The target is the molybdopterin synthase catalytic subunit from Acidobacteriota.

Target sequence: MMYLTHEPIDLAALLAAPRPSDGAVCLFVGVIRNESEGGETVAIEYQAYEEMAESELAHVAASISQEWPPAVVRICHRLGRLSVGEPSVAILVTAPHRETAFAACRLAIEWLKEWVPIWKKEIRPDGSGEWVEPTSRSMLSDTLLSPKWRQEELP

Starting minibinder: GIRFWIVPKLKSGKRIPITISVYKDEDGEYQVDLTFYPNKNENGEVEEYTEEEIKEIEEIDKEIKEEVLEELENQ

Folding the sequences together gives this model.
């Protein structure tokens, strides 16, 4: 299953039949809100280097299943311009028991936000906005690499 | 392990997205692996890199590995 889409997220298609051993399904859906730290938001635009972001999303899913076996993780993130109320990301976890399902689902969204190179621009009512870079990427690259590798441009 | 990414700009102006992965091998030594991803231009087409650009990318690979390993040894 591809992890990125430019179309509205199909939640029904994201759902997988639980395995015979699964007793729990946990679904997280992130939706666009009309508020942010900078005031009112009318839309959010998401962009990525798509091949890299697909690989990183696959890595998140695999890492969660390794940390919380026997959880199965499915992730879908939408790119492009999204209006208030539209789903931007969906994470579905199946597991034998609810404790694993909740833990894996929570960790998946946290790791997605930390690791995955998806930029967002929060659009204000006047149409303006700034691209926001994933914070944890900036900290690691600044720690391990010299300033010559510092990225100042958005995708 | 440690995992992050960068998107450097080649002298030509083309970009090359890179994931950097750091782990310890079975002997406990740090290993630094770089994965390079195809970039797409404004028309959604996968960029092709010239022989000169490929040599530049190979130097980037070497330089990044040296910098990361040096920093890890100093921590």
């Amino acid at each position: 299953m591809m992890y990125l889409t430019h179309e509205p997220i199909d939640l029904a298609a994201l759902l997988a039949a639980p395995r015979p051993s699964d007793g729990a399904v946990c679904l997280f859906v992130g939706v666009i809100r009309n508020e942010s730290e900078g005031g009112e938001t009318v839309a959010i635009e998401y962009q990525a280097y798509e091949e890299m972001a697909e690989s990183e999303l696959a890595h998140v899913a695999a890492s969660i299943s390794q940390e919380w076996p026997p959880a199965v993780v499915r992730i879908c993130h939408r790119l492009g311009r999204l209006s208030v109320g539209e789903p931007s990301v969906a994470i579905l976890v199946t597991a034998p028991h609810r404790e694993t399902a909740f833990a894996a689902c929570r960790l998946a969204i946290e790791w997605l936000k930390e690791w995955v190179p998806i930029w967002k621009k929060e659009i204000r009512p006047d149409g303006s906005g700034e691209w926001v870079e994933p914070t944890s990427r900036s900290m690691l690259s600044d720690t391990l690499l010299s300033p010559k590798w510092r990225q100042e441009e958005l995708p | 392990g440690i995992r992050f990414w960068i998107v450097p700009k080649l002298k030509s102006g083309k970009r090359i997205p890179i994931t950097i992965s750091v782990y310890k091998d079975e002997d406990g030594e740090y290993q630094v692996d770089l994965t390079f991803y195809p970039n797409k231009n404004e028309n959604g087409e996968v960029e092709e890199y010239t022989e000169e650009e490929i040599k530049e990318i190979e130097e980037i690979d070497k330089e990044i590995k040296e910098e990361v390993l040096e920093e890890l040894e100093n921590q």

The structures and binding changes described here were all predicted by computer, not measured at the bench.

The first mutant changed the binder's valine 7 to isoleucine and valine 68 to tyrosine, and was predicted to bind more weakly than the starting design. In its loop, Ile7 kept the target's Tyr49 and traded Gln151 for Met52 and Trp119. On the helix, Tyr68 hydrogen-bonded to the backbone of target Leu144 and Leu145. However, the binder's Phe4 and Ile6 lost packing in that region, suggesting that the added bulk displaced useful contacts.

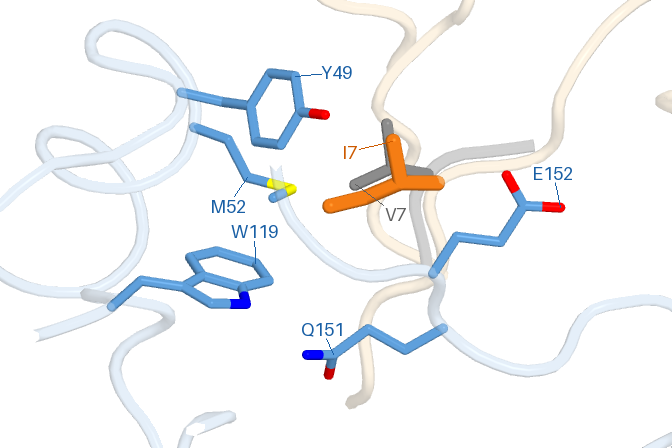
Valine 7 to isoleucine, with the old side chain in gray, the new one in orange, and target Tyr49, Met52, Trp119, Gln151 and Glu152 in blue. Dashes in these pictures mark polar contacts in a single prediction; the text goes by what most predictions agree on, which may be fewer bonds.

Changing tyrosine 37 to phenylalanine gave a mutant expected to be a stronger binder, and it became the running best. This loop residue still lay against the target's helical Glu51, Met52 and Ser55, but without a hydroxyl it no longer hydrogen-bonded to Ser55. The binder's Thr19 also exchanged its hydrogen bond to target Glu56 for packing against Met52 and Glu56. A buried hydroxyl must give up its bonds to water, and this one may not have repaid that cost.

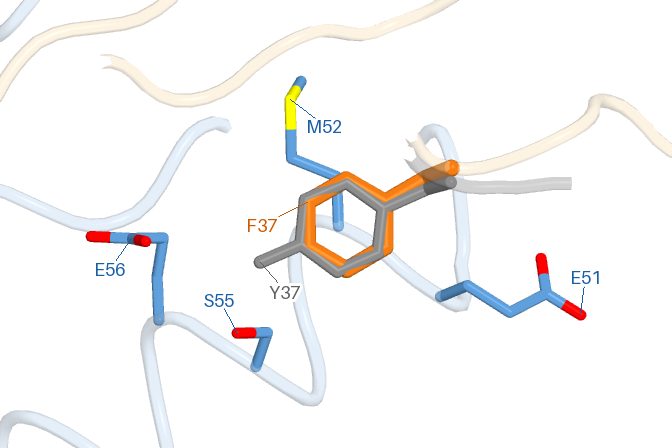
Tyrosine 37 to phenylalanine, beside target Glu51, Met52, Ser55 and Glu56.

With Phe37 carried forward, swapping threonine 19 to histidine and asparagine 39 to tyrosine led to weaker predicted binding. On the second strand, His19 hydrogen-bonded to the target's Glu56 but left Met52. The loop residue Asn39 had rested on target Tyr49, whereas Tyr39 found no lasting partner. Either larger side chain may have fitted poorly.

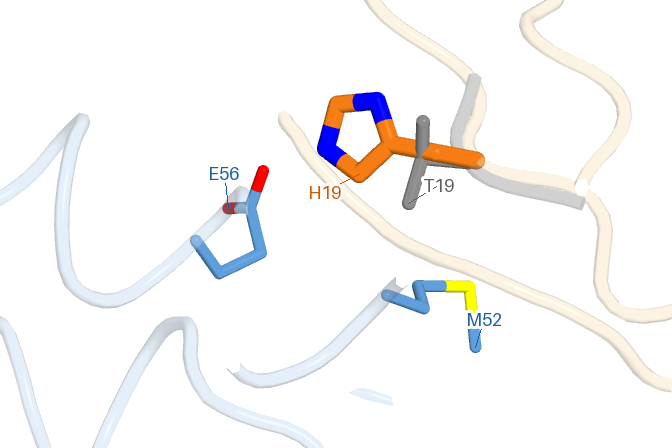
Threonine 19 to histidine, near target Met52 and Glu56.

Swapping lysine 9 to arginine left predicted binding essentially unchanged, and the swap was not kept. Both side chains only grazed the target's Gln151 from a binder loop, so exchanging one positive charge for another probably mattered little.

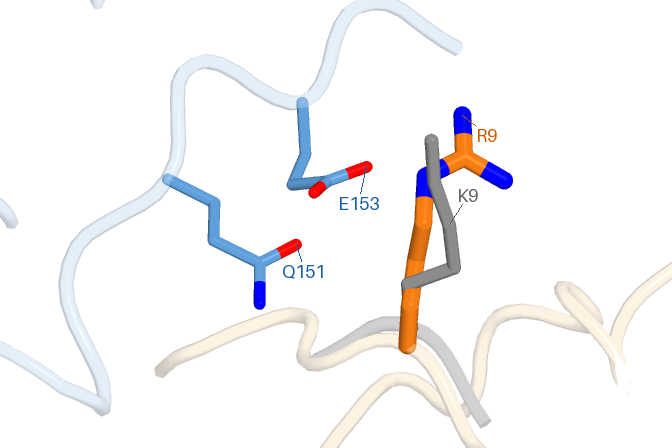
Lysine 9 to arginine, with target Gln151 and Glu153.

A mutant combining valine 7 to aspartate with proline 8 to lysine was expected to be a far weaker binder. These loop residues had packed against the target's Tyr49 and Trp149, respectively, and without them the binder could not be placed reliably. Charged groups are poor substitutes against aromatic rings when they must shed water, and losing proline may also have loosened the loop.

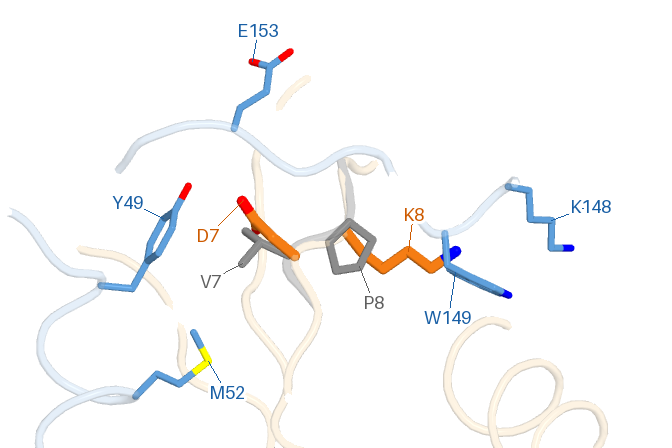
Valine 7 to aspartate and proline 8 to lysine, laid onto the earlier design's pose, with target Tyr49, Met52, Lys148, Trp149 and Glu153.

Arginine 15 to histidine, paired with phenylalanine 37 to methionine, was predicted to bind more weakly than the running best. The loop residue His15 retained the target's Tyr49 and reached Glu153, while Met37 kept Glu51 and Met52 but lost Ser55. A flexible chain may cover this helix less well than a flat ring, though the two swaps could not be judged separately.

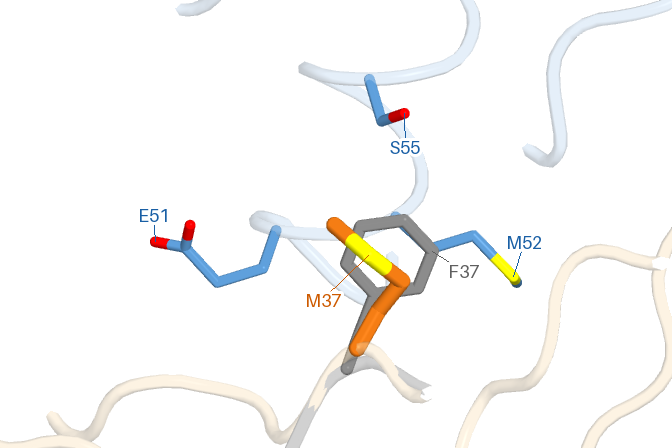
Phenylalanine 37 to methionine, beside target Glu51, Met52 and Ser55.

Lysine 9 to arginine returned alongside glutamate 67 to proline, and this mutant was expected to be a weaker binder. Arg9 now formed a salt bridge with the target's Glu153. On the binder's helix, Glu67 had hydrogen-bonded to target Ser146 and Trp149, but Pro67 merely brushed Leu144. Since Arg9 alone had been neutral, proline was the likelier cause: it removed those bonds and tends to distort helices.

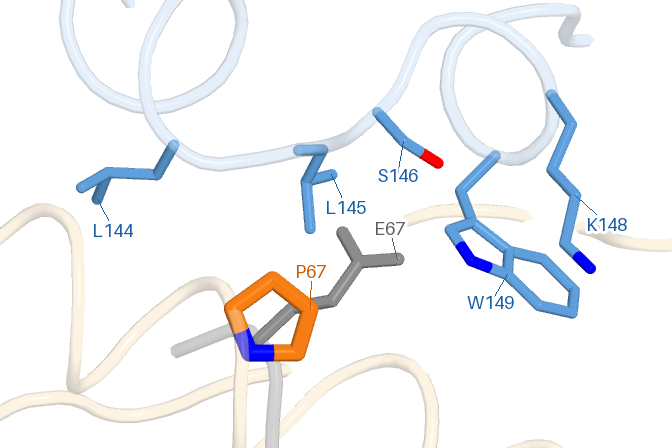
Glutamate 67 to proline, with target Leu144, Leu145, Ser146, Lys148 and Trp149.

Predicted binding also weakened with arginine 15 to phenylalanine and isoleucine 60 to serine. Phe15 left the target's Tyr49 for Pro155. On the helix, Ser60 still touched target Trp149, but a small polar side chain offers that ring less nonpolar surface than isoleucine does. Either change could have been responsible.

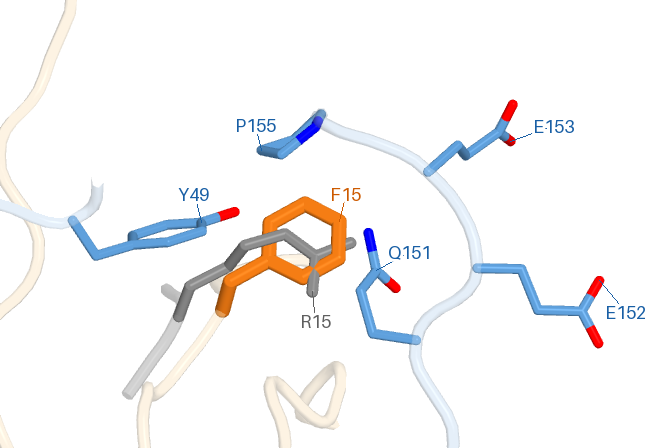
Arginine 15 to phenylalanine, with target Tyr49, Gln151, Glu152, Glu153 and Pro155.

The next mutant changed isoleucine 18 to tyrosine and phenylalanine 37 back to tyrosine, and was predicted to bind much more weakly. Tyr37 regained its hydrogen bond to the target's Ser55, and the binder's Thr19 again traded packing for a bond to Glu56, undoing the earlier rearrangement. Position 18, on the second strand, hardly met target Met52 with either side chain. The contacts did not explain the size of the drop, though Tyr18 may have strained the binder's own fold.

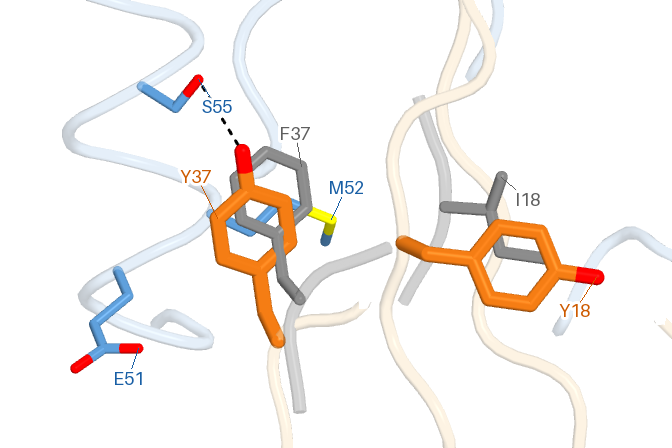
Phenylalanine 37 to tyrosine and isoleucine 18 to tyrosine, with target Glu51, Met52 and Ser55.

Swapping tryptophan 5 to histidine and arginine 15 to glutamate produced what was expected to be a weaker binder. From the first strand, Trp5 had spanned the target's Met52, Pro117, Trp119, Pro134 and Arg137. His5 kept Met52 and Pro117, touched Glu56 and hydrogen-bonded to the backbone of Trp115, but lost the rest. Glu15 stayed on target Tyr49 and added a hydrogen bond. The new polar bonds apparently did not replace the broad coverage of tryptophan, although neither swap was tried alone.

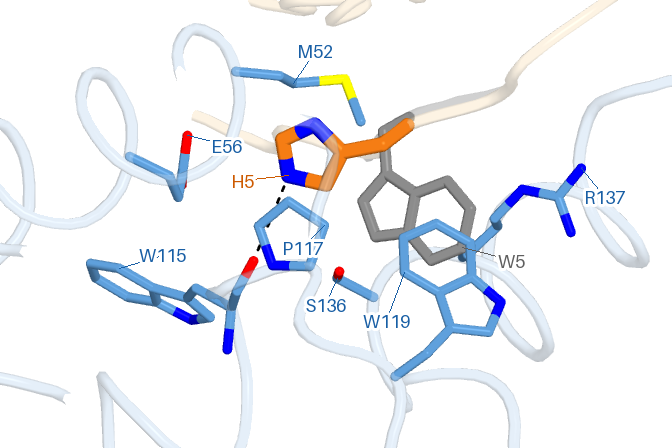
Tryptophan 5 to histidine, among target Met52, Glu56, Trp115, Pro117, Trp119, Ser136 and Arg137.

Much weaker binding was predicted for arginine 3 to glutamate together with phenylalanine 37 to methionine. On the first strand, Arg3 had formed a salt bridge with the target's Glu56 and a hydrogen bond with His59. Glu3 lost both and put a negative charge beside Glu56, with only a backbone hydrogen bond to target Arg137 in return. Met37, meanwhile, lost target Glu51. Charge repulsion plausibly added to any cost of the methionine.

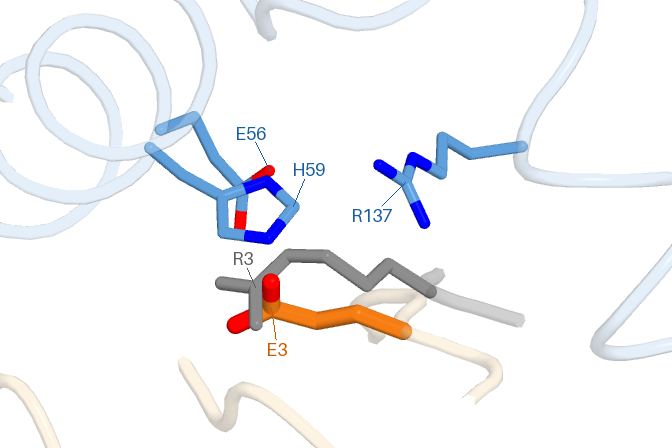
Arginine 3 to glutamate, with target Glu56, His59 and Arg137.

Valine 7 to phenylalanine, on its own, was expected to make a far weaker binder. Valine had touched the target's Tyr49, and the ring extended this to Met52, Trp119 and Gln151, while the binder's Thr19 lost its packing on Met52 and Glu56. As with isoleucine earlier, reaching more residues did not help, perhaps because this loop site has room only for a small side chain.

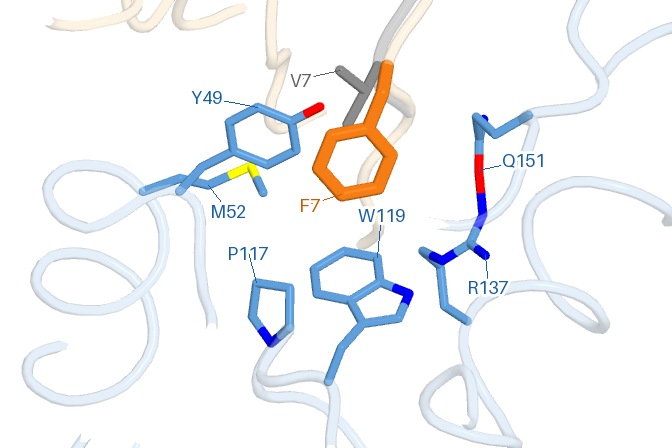
Valine 7 to phenylalanine, among target Tyr49, Met52, Pro117, Trp119, Arg137 and Gln151.

A mutant with isoleucine 16 to histidine and phenylalanine 37 to tyrosine was predicted to bind more weakly. Neither side chain at loop position 16 made a persistent contact with the target. Tyr37 again bonded to target Ser55, and the binder's Thr19 again lost its packing. The recurring pattern supported a preference for phenylalanine at 37, without excluding a cost from His16.

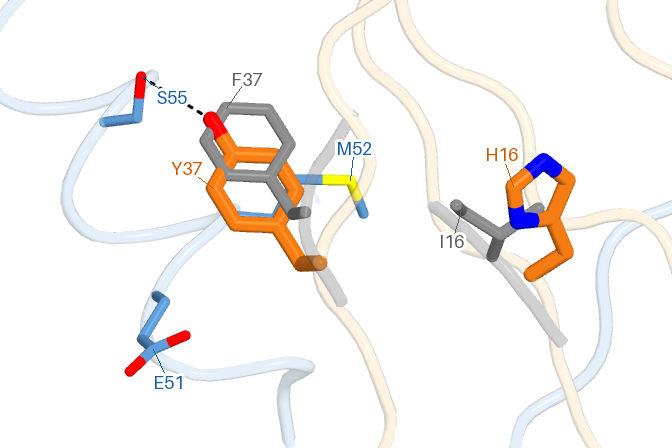
Phenylalanine 37 to tyrosine and isoleucine 16 to histidine, with target Glu51, Met52 and Ser55.

Changing proline 38 to valine and leucine 72 to aspartate weakened predicted binding. Loop position 38 stayed at the fringe of the target's Glu51. On the helix, Leu72 had packed against target Leu144, but Asp72 drew clear, and the binder's Phe4 and Ile6 lost contacts with Leu144 and Leu145, respectively. A negative charge seemed ill suited to this cluster of nonpolar side chains.

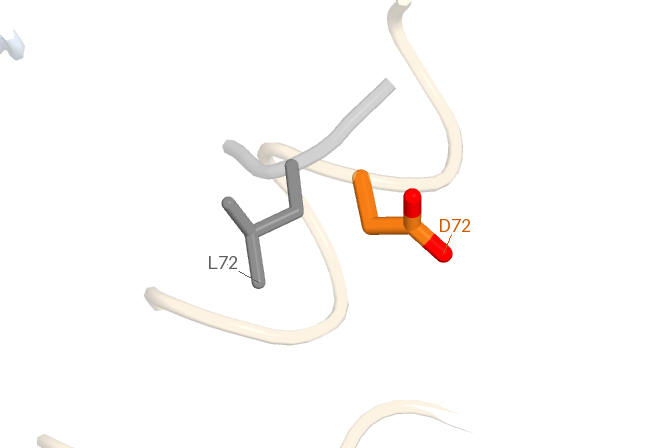
Leucine 72 to aspartate, with the old binder laid onto the new pose and no target residue close enough to be drawn.

With isoleucine 2 to glycine as its only swap, the next mutant was expected to be a weaker binder. Ile2, on the first strand, had covered the target's Leu140, which glycine could not reach. The binder shifted, and despite new contacts elsewhere, its Phe4, Ile6 and Pro8 came away from target Leu144, Leu145 and Trp149, respectively. Ile2 thus appeared to hold the whole strand in position.

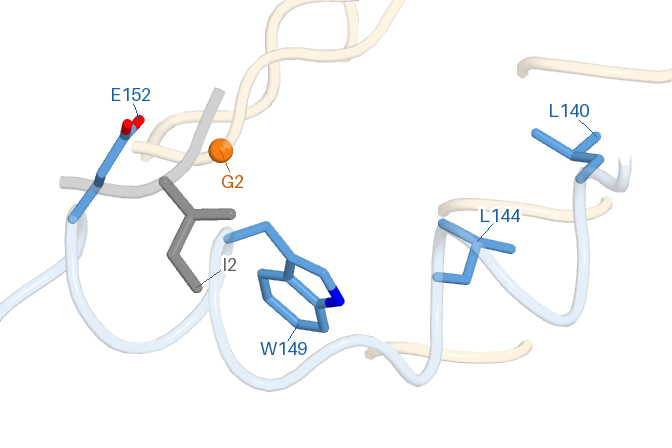
Isoleucine 2 to glycine, with target Leu140, Leu144, Trp149 and Glu152.

Proline 38 to lysine with asparagine 39 to aspartate was predicted to bind more tightly, and this mutant became the running best. Where proline had scarcely met the target's Glu51, Lys38 made a backbone hydrogen bond to it, while Asp39 stayed against Tyr49. The binder's Arg15 gained a hydrogen bond to Tyr49, and its Lys40 lost a salt bridge with Glu51. Replacing proline frees a backbone NH and may have let the loop settle, but the gain belonged to the pair.

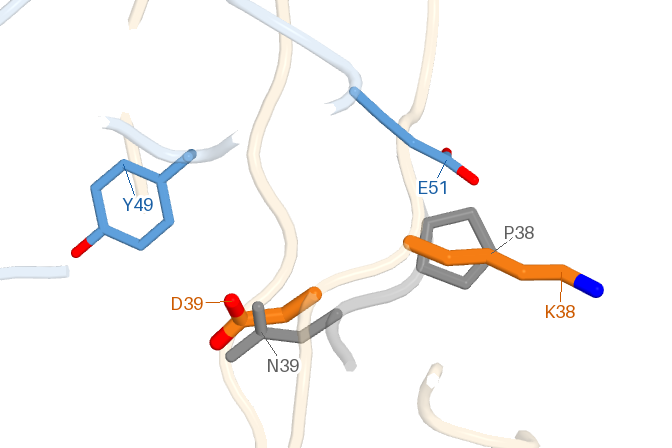
Asparagine 39 to aspartate and proline 38 to lysine, beside target Tyr49 and Glu51.

On this design, now carrying Phe37, Lys38 and Asp39, glutamine 75 to leucine made no real difference to predicted binding and was dropped. Gln75, at the binder's tail, had only skimmed the target's Thr143 and Leu144, and leucine made no stable contact. The chain end was probably too loosely held to benefit from a nonpolar group.

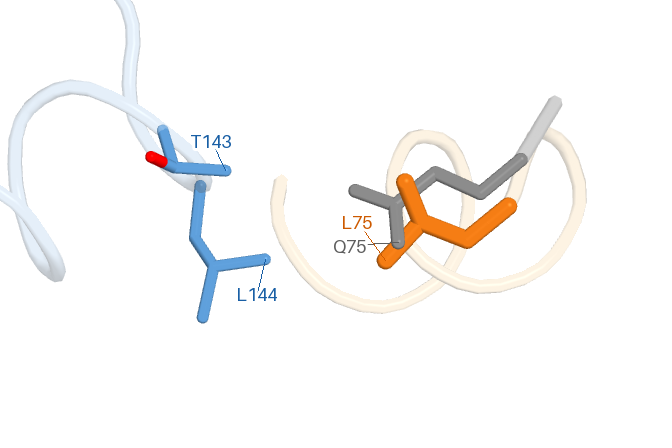
Glutamine 75 to leucine, near target Thr143 and Leu144.

Arginine 3 to serine was predicted to bind far more weakly than the running best. The short side chain gave up the salt bridge to the target's Glu56 and the contacts with His59, leaving a backbone hydrogen bond to Arg137. Because serine is uncharged and was swapped in alone, losing arginine's charge and reach appeared costly even without the repulsion that glutamate had brought.

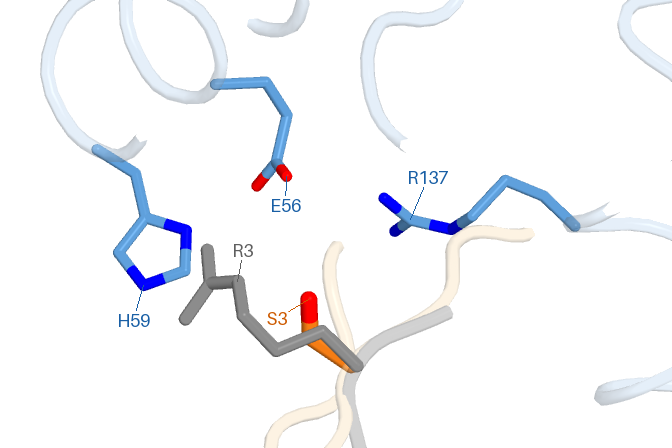
Arginine 3 to serine, with target Glu56, His59 and Arg137.

Isoleucine 16 to alanine and glutamate 71 to phenylalanine together were expected to make a stronger binder, and both were kept. Loop position 16 remained out of steady contact. On the helix, Glu71 had touched the target's Leu144, whereas Phe71 covered both Thr143 and Leu144, although the binder's Val68 and Leu72 lost their contacts nearby. An aromatic ring plausibly suited this surface better than a carboxylate, but a contribution from Ala16 could not be excluded.

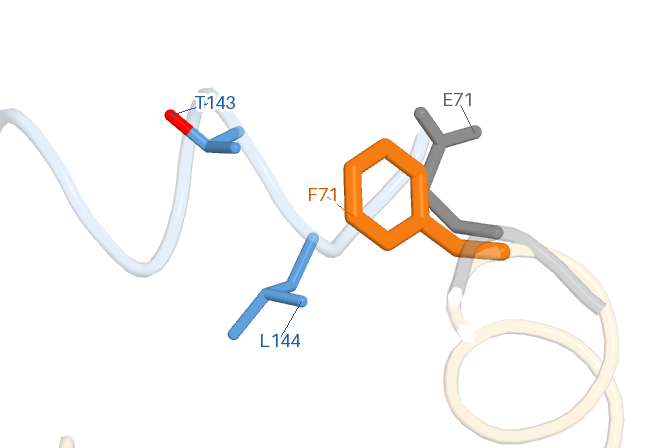
Glutamate 71 to phenylalanine, beside target Thr143 and Leu144.

That mutant was the best overall, carrying Ala16, Phe37, Lys38, Asp39 and Phe71. It had a confidently modelled interface and was predicted to bind far more tightly than the starting design.

Final sequence: GIRFWIVPKLKSGKRAPITISVYKDEDGEYQVDLTFFKDKNENGEVEEYTEEEIKEIEEIDKEIKEEVLEFLENQ

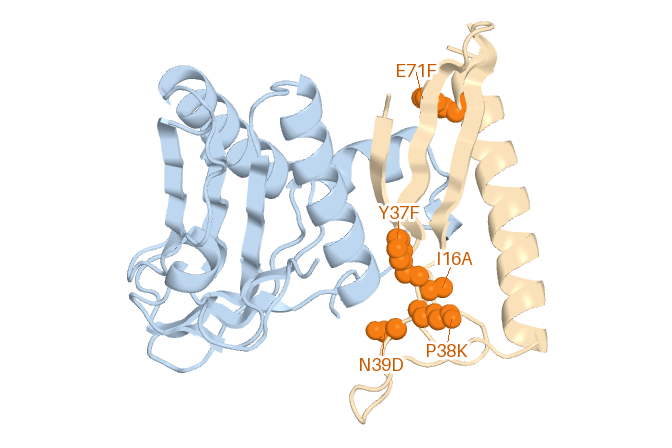
The whole final complex, with the target in pale blue, the binder in pale orange and the side chains that differ from the start as orange spheres.

For this target, the predictions favored a binder anchored by its first strand. That meant a nonpolar Ile2 on the target's Leu140, a long, positive Arg3 against Glu56 and His59, and a broad Trp5 across Met52, Pro117 and Trp119. The binder's Phe4 and Ile6, never swapped, covered the patch around target Leu144 and Leu145. The following loop did best with small, nonpolar Val7 on target Tyr49 and Pro8 on Trp149.

Along the target's helix from Glu51 to Glu56, the predictions favored a ring without a hydroxyl at binder position 37, a compact Thr19, and the Lys38 and Asp39 pair, with Arg15 on nearby Tyr49. On the binder's own helix, they favored Ile60 against target Trp149, Glu67 bonding to Ser146 and Trp149, and Phe71 over Thr143 and Leu144, though these were all judged in double swaps.

The changes to avoid, by the same predictions, were removing the arginine at binder position 3, trimming position 2, and adding bulk at 7. Paired swaps also argued against charges at 7 and 8, a smaller ring at 5, proline at 67 and aspartate at 72. Extra contacts or hydrogen bonds generally brought no predicted gain when existing nonpolar packing was lost to make them.